# Nanobody design review: an HTH LytTR-type domain target

The target was an HTH LytTR-type domain-containing protein from Bacillales.

Target sequence: MIKIVDKKLIIKKKRNIHFIPLGEVLYFEKFNHKTYVHVENKNEISLNMSLKELEIILPSNFKRTHRSFLINKELLEGLIFLNEKSYEAIFPNNKTALVVKDCLSMVMPEGVINHD

Starting nanobody: EVQLVESGGGLVQPGGSLRLSCAASGRTGIFGLMAWYRQAPGKGRELVAGINYLGVTKYADSVKGRFTISRDNAKNTLYLQMNSLRPEDTAVYYCVAETRPGGLFFYRPLEEYGYWGQGTLVTVSS

All structures and binding outcomes described here were computational predictions, not laboratory measurements.

## CDR3 at the target's Phe31 and Tyr36

Carrying P101F and Y107N, the binder probably bound far more weakly than the starting baseline. Its Pro101 had rested against target Phe31 and Tyr36, and its Tyr107 against target Asn94 and Lys95. The mutant could not be placed reliably, and the effects of the two replacements could not be separated.

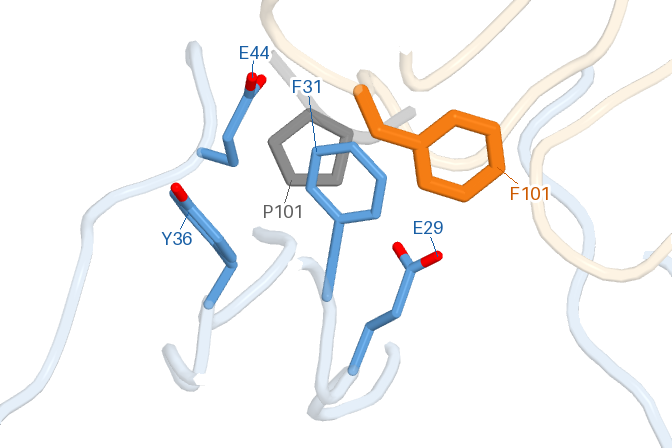
P101F is shown with the old side chain in gray, the new one in orange, and target Glu29, Phe31, Tyr36 and Glu44 in blue. These views use one predicted model apiece and draw its polar contacts as dashes; the discussion ignores those that don't recur across predictions.

As a result of P101Y alone, much of the predicted affinity was lost, again without a dependable pose. Proline is compact and restricts the backbone, so a large aromatic replacement may have crowded the target's two rings or disturbed the shape of CDR3.

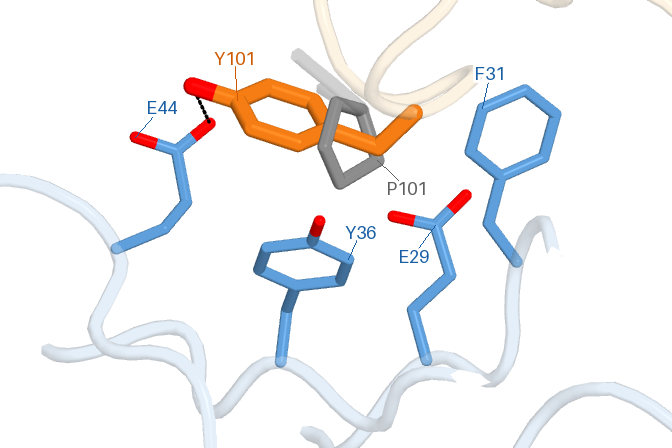
P101Y is shown beside target Glu29, Phe31, Tyr36 and Glu44.

## CDR1 and CDR3 around the target's Phe31 and Thr96

When G32D was introduced, the modelled complex was weaker than the baseline. Binder Gly32 had only grazed target Phe31. Aspartate packed against that ring but brought a negative charge near target Glu29, and the repulsion probably outweighed the added contact.

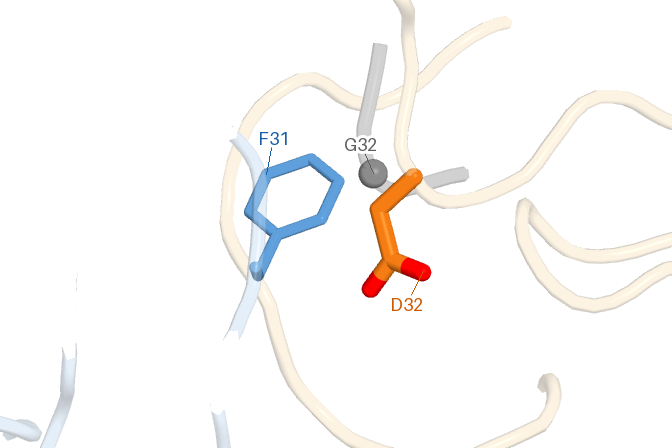
G32D is shown next to target Phe31.

With I30L and L104Q, the binder was predicted to bind about as well as the baseline, and neither replacement was kept. Leu30 preserved the contact with target Phe31 and added a backbone hydrogen bond to target Asn32. Gln104 lay against target Thr96 but gave up leucine's backbone hydrogen bond there and its packing with target Glu88 and Leu98. Binder Arg108 also lost its salt bridge to target Glu44. Gains and losses may have cancelled.

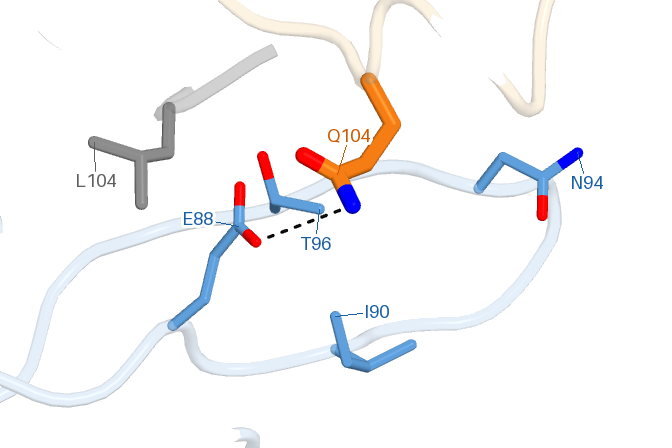
L104Q is shown near target Glu88, Ile90, Asn94 and Thr96, with the old binder laid onto the new pose.

Following G32A and T99S, computed affinity was gained, and this mutant became the baseline. Ala32 packed against target Phe31, which glycine had hardly reached, while Ser99 stayed as marginal to that ring as threonine had been. A methyl group offering contact without aspartate's charge was a plausible explanation, although neither replacement was tested alone.

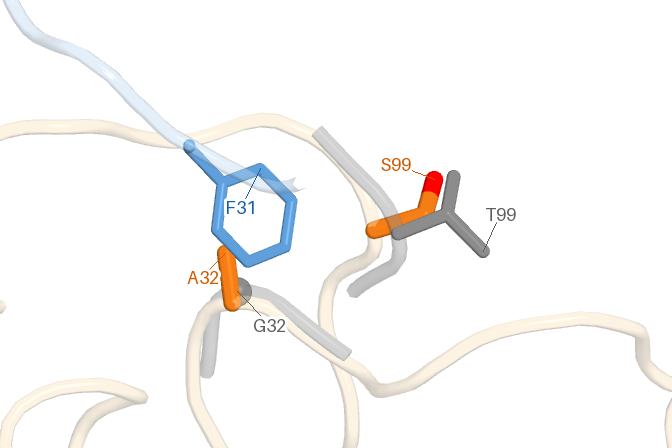
G32A and T99S are shown with target Phe31.

When A32I was introduced, the predicted complex was far weaker. Alanine had fitted against target Phe31, but the isoleucine mutant had no reliable pose. The space beside the ring seemed too small for a bulky, branched side chain, however hydrophobic.

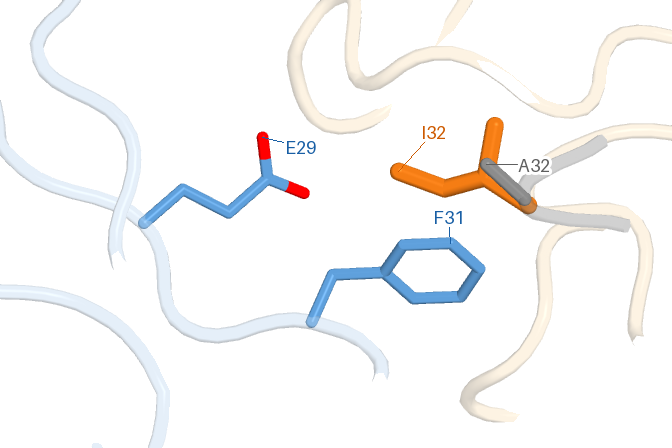
A32I is shown beside target Glu29 and Phe31.

Carrying A32G and P101L, the nanobody was probably a much weaker binder than the baseline, and its position on the target was uncertain. The replacements removed the methyl group against target Phe31 and the proline against target Phe31 and Tyr36. Since the starting design had docked with Gly32, losing proline was the likelier main cause.

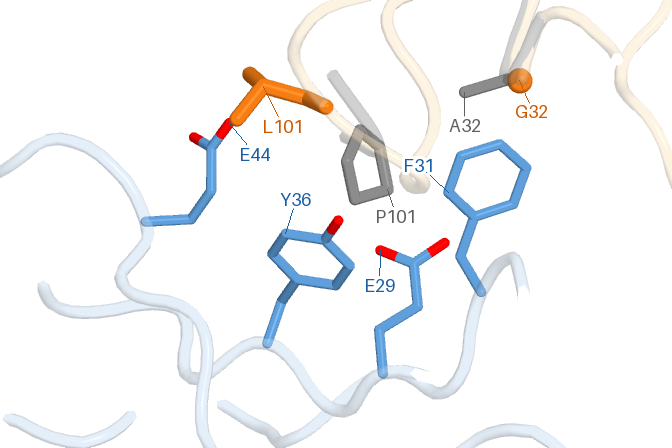
P101L and A32G are shown near target Glu29, Phe31, Tyr36 and Glu44, with the mutant laid onto the earlier design's pose.

## CDR2 at the target's Glu29

As a result of Y53T, predicted affinity fell sharply. Binder Tyr53 had packed against target Glu29 and Phe31 and formed hydrogen bonds to Glu29 and the backbone of target Lys30. Threonine kept only the Phe31 contact, presumably because its hydroxyl sat on too short a side chain to reach those partners. Target Phe69 also lost contact with binder Leu54 and met binder Leu104 instead.

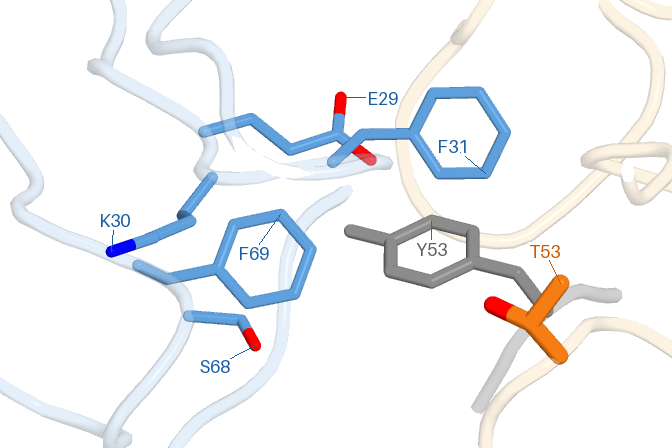
Y53T is shown among target Glu29, Lys30, Phe31, Ser68 and Phe69.

With Y53F in place, the modelled complex was weaker than the baseline. Phenylalanine retained the contact with target Phe31 but lost both hydrogen bonds and the packing against target Glu29. This mutant isolated the value of tyrosine's hydroxyl, and the steeper loss with threonine suggested that the ring contributed too.

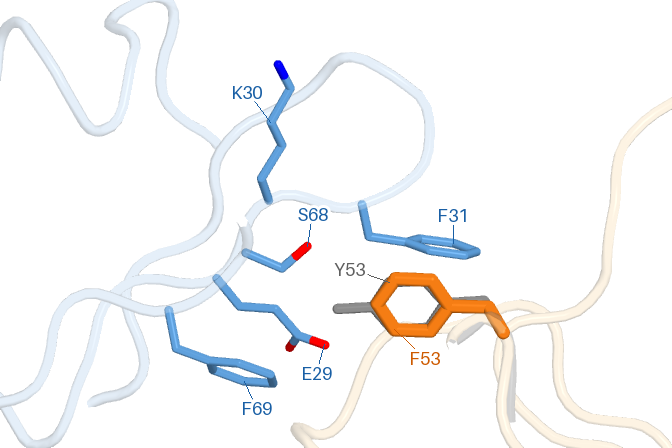
Y53F is shown with target Glu29, Lys30, Phe31, Ser68 and Phe69.

## The loops facing the target's Asn32, Glu44 and Thr96

Carrying I30K and F105Q, the nanobody was probably a stronger binder, and it became the baseline. Binder Lys30 lay against target Asn32, whereas isoleucine had met Phe31. Gln105 made a backbone hydrogen bond to target Thr96, which phenylalanine had only brushed. Elsewhere, binder Arg100 gained a salt bridge to target Glu44, while binder Tyr53 lost its bond to the target's Lys30 backbone. Polar side chains may have suited these target loops better, but neither replacement could be credited separately.

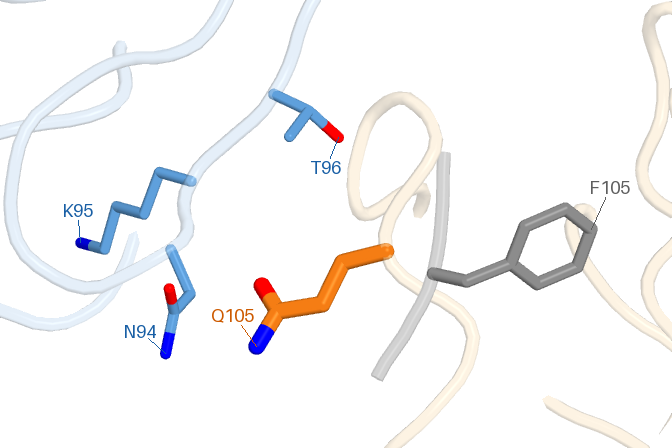
F105Q is shown beside target Asn94, Lys95 and Thr96.

As a result of G102V and L104Q, a great deal of computed affinity was lost. Binder Gly102 had skimmed target Tyr27, Glu29, His38 and Thr96, and valine made only a glancing contact with Glu29. Gln104 packed along target Thr96, Ala97 and Leu98 but lost leucine's Glu88 contact and backbone-to-backbone bond with Thr96. The salt bridge from binder Arg100 also disappeared. L104Q had been tolerated in an earlier pairing, so suspicion fell on valine, whose branching may have strained the loop.

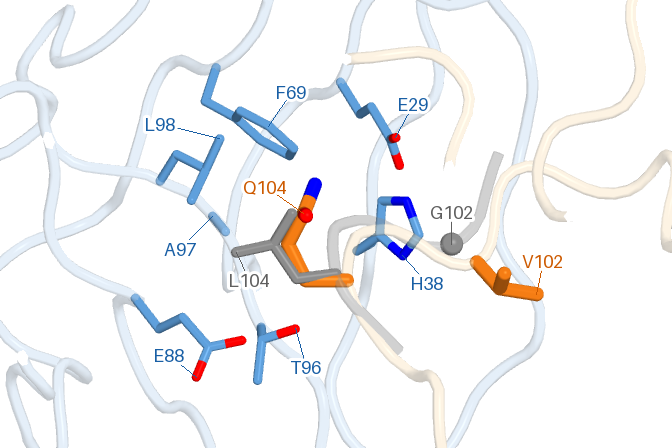
L104Q and G102V are shown with target residues including Glu29, Glu88, Thr96, Ala97 and Leu98.

When G102H was introduced, the predicted complex was tighter, and the mutant was adopted as the baseline. Where glycine had made only light contacts, His102 packed against target Glu44 and hydrogen-bonded to it. Binder Arg100 also gained contact with target Tyr36, although binder Leu104 lost its backbone-to-backbone bond with target Thr96. Position 102 could therefore accept a larger residue, and histidine probably helped by offering a hydrogen bond donor to the carboxylate.

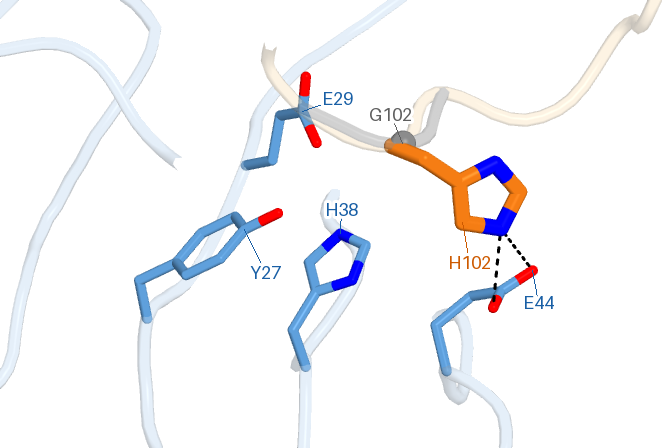
G102H is shown among target Tyr27, Glu29, His38 and Glu44.

## The CDR3 backbone at the target's Glu29

Carrying G103K and L104I, the binder probably bound far more weakly than the baseline. Gly103 had hydrogen-bonded through its backbone to target Glu29, while Leu104 had contacted target Glu88 and Thr96. No trustworthy pose emerged. Lysine may have lacked room despite its complementary charge, though isoleucine could also have contributed.

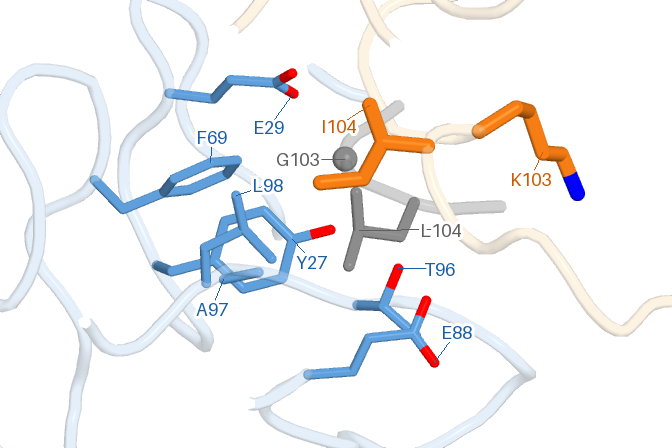
L104I and G103K are shown with target residues including Tyr27, Glu29, Glu88 and Thr96.

Following Y53F and G103R, predicted affinity dropped steeply, and the mutant could not be docked with confidence. Both original residues had hydrogen-bonded to target Glu29. Y53F alone had cost less on an earlier baseline, which suggested that arginine added to the damage.

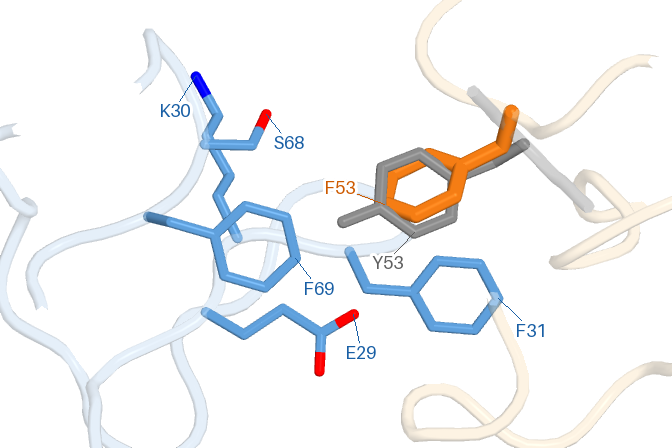
Y53F is shown near target Glu29, Lys30, Phe31, Ser68 and Phe69.

When Y53F was paired with G103A, the modelled complex was also far weaker, with no reliable pose. The same two partners of target Glu29 had been altered. Even a methyl group at binder position 103 appeared costly, perhaps because the loop needed a backbone conformation favored by glycine, although the missing hydroxyl clouded that reading.

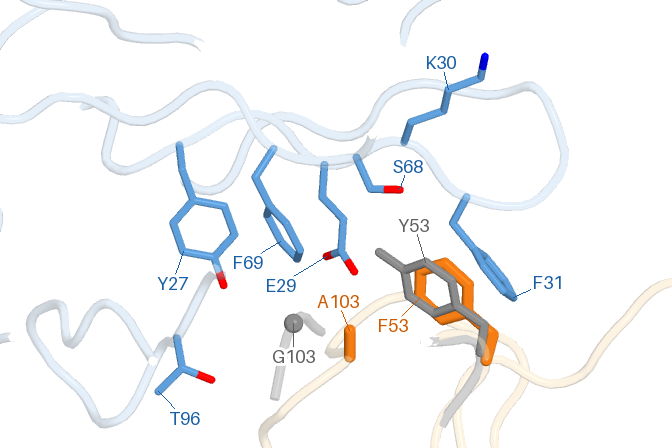
Y53F and G103A are shown with target residues including Tyr27, Glu29, Phe31 and Thr96.

Carrying S99Y and G103R, the nanobody was expected to bind much more weakly than the baseline. Ser99 had sat at the fringe of target Phe31, and Gly103 had bonded to target Glu29. With no credible pose, new contacts could not explain the loss. Removing glycine was a recurring suspect, but tyrosine's bulk could not be excluded.

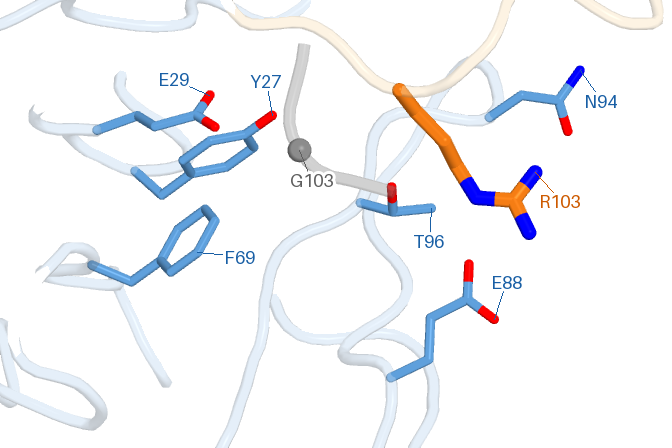
G103R is shown near target residues including Tyr27, Glu29 and Thr96, with the mutant laid onto the earlier design's pose.

## The interface as a whole

The best design carried I30K, G32A, T99S, G102H and F105Q. It was predicted to bind far better than the starting nanobody, through a confidently modelled interface.

Final nanobody: EVQLVESGGGLVQPGGSLRLSCAASGRTGKFALMAWYRQAPGKGRELVAGINYLGVTKYADSVKGRFTISRDNAKNTLYLQMNSLRPEDTAVYYCVAESRPHGLQFYRPLEEYGYWGQGTLVTVSS

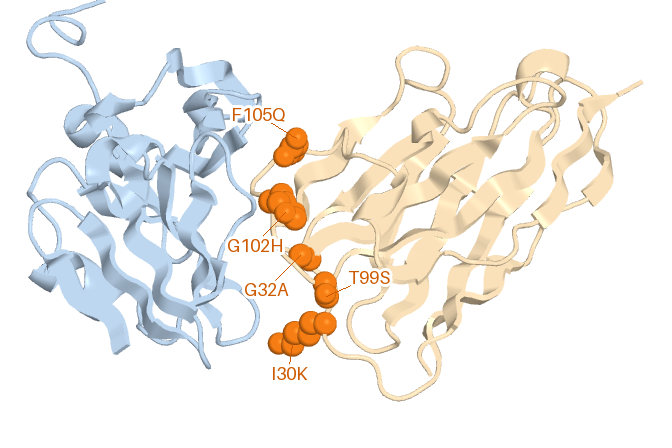
The whole final complex is shown with the target in pale blue, the binder in pale orange, and side chains that differ from the start as orange spheres.

Around target Phe31, the predictions favored compact binder residues: alanine at 32 and proline at 101. At target Glu29, they favored hydrogen bonds from the Tyr53 hydroxyl and the Gly103 backbone. Target Glu44 suited hydrogen bond donors and positive charge, supplied by His102 and Arg100. Polar Lys30 and Gln105 were favored as a pair, while binder Leu54, Val56 and Leu104 provided nonpolar packing against target Phe69, Leu82 and Glu88, respectively.

The predictions argued against acidic or bulky residues at binder position 32, against replacing Tyr53 or Pro101, and probably against valine at 102. They also favored leaving Gly103 alone: although it was never replaced by itself, every mutant lacking it fared far worse, even those offering a positive charge to target Glu29.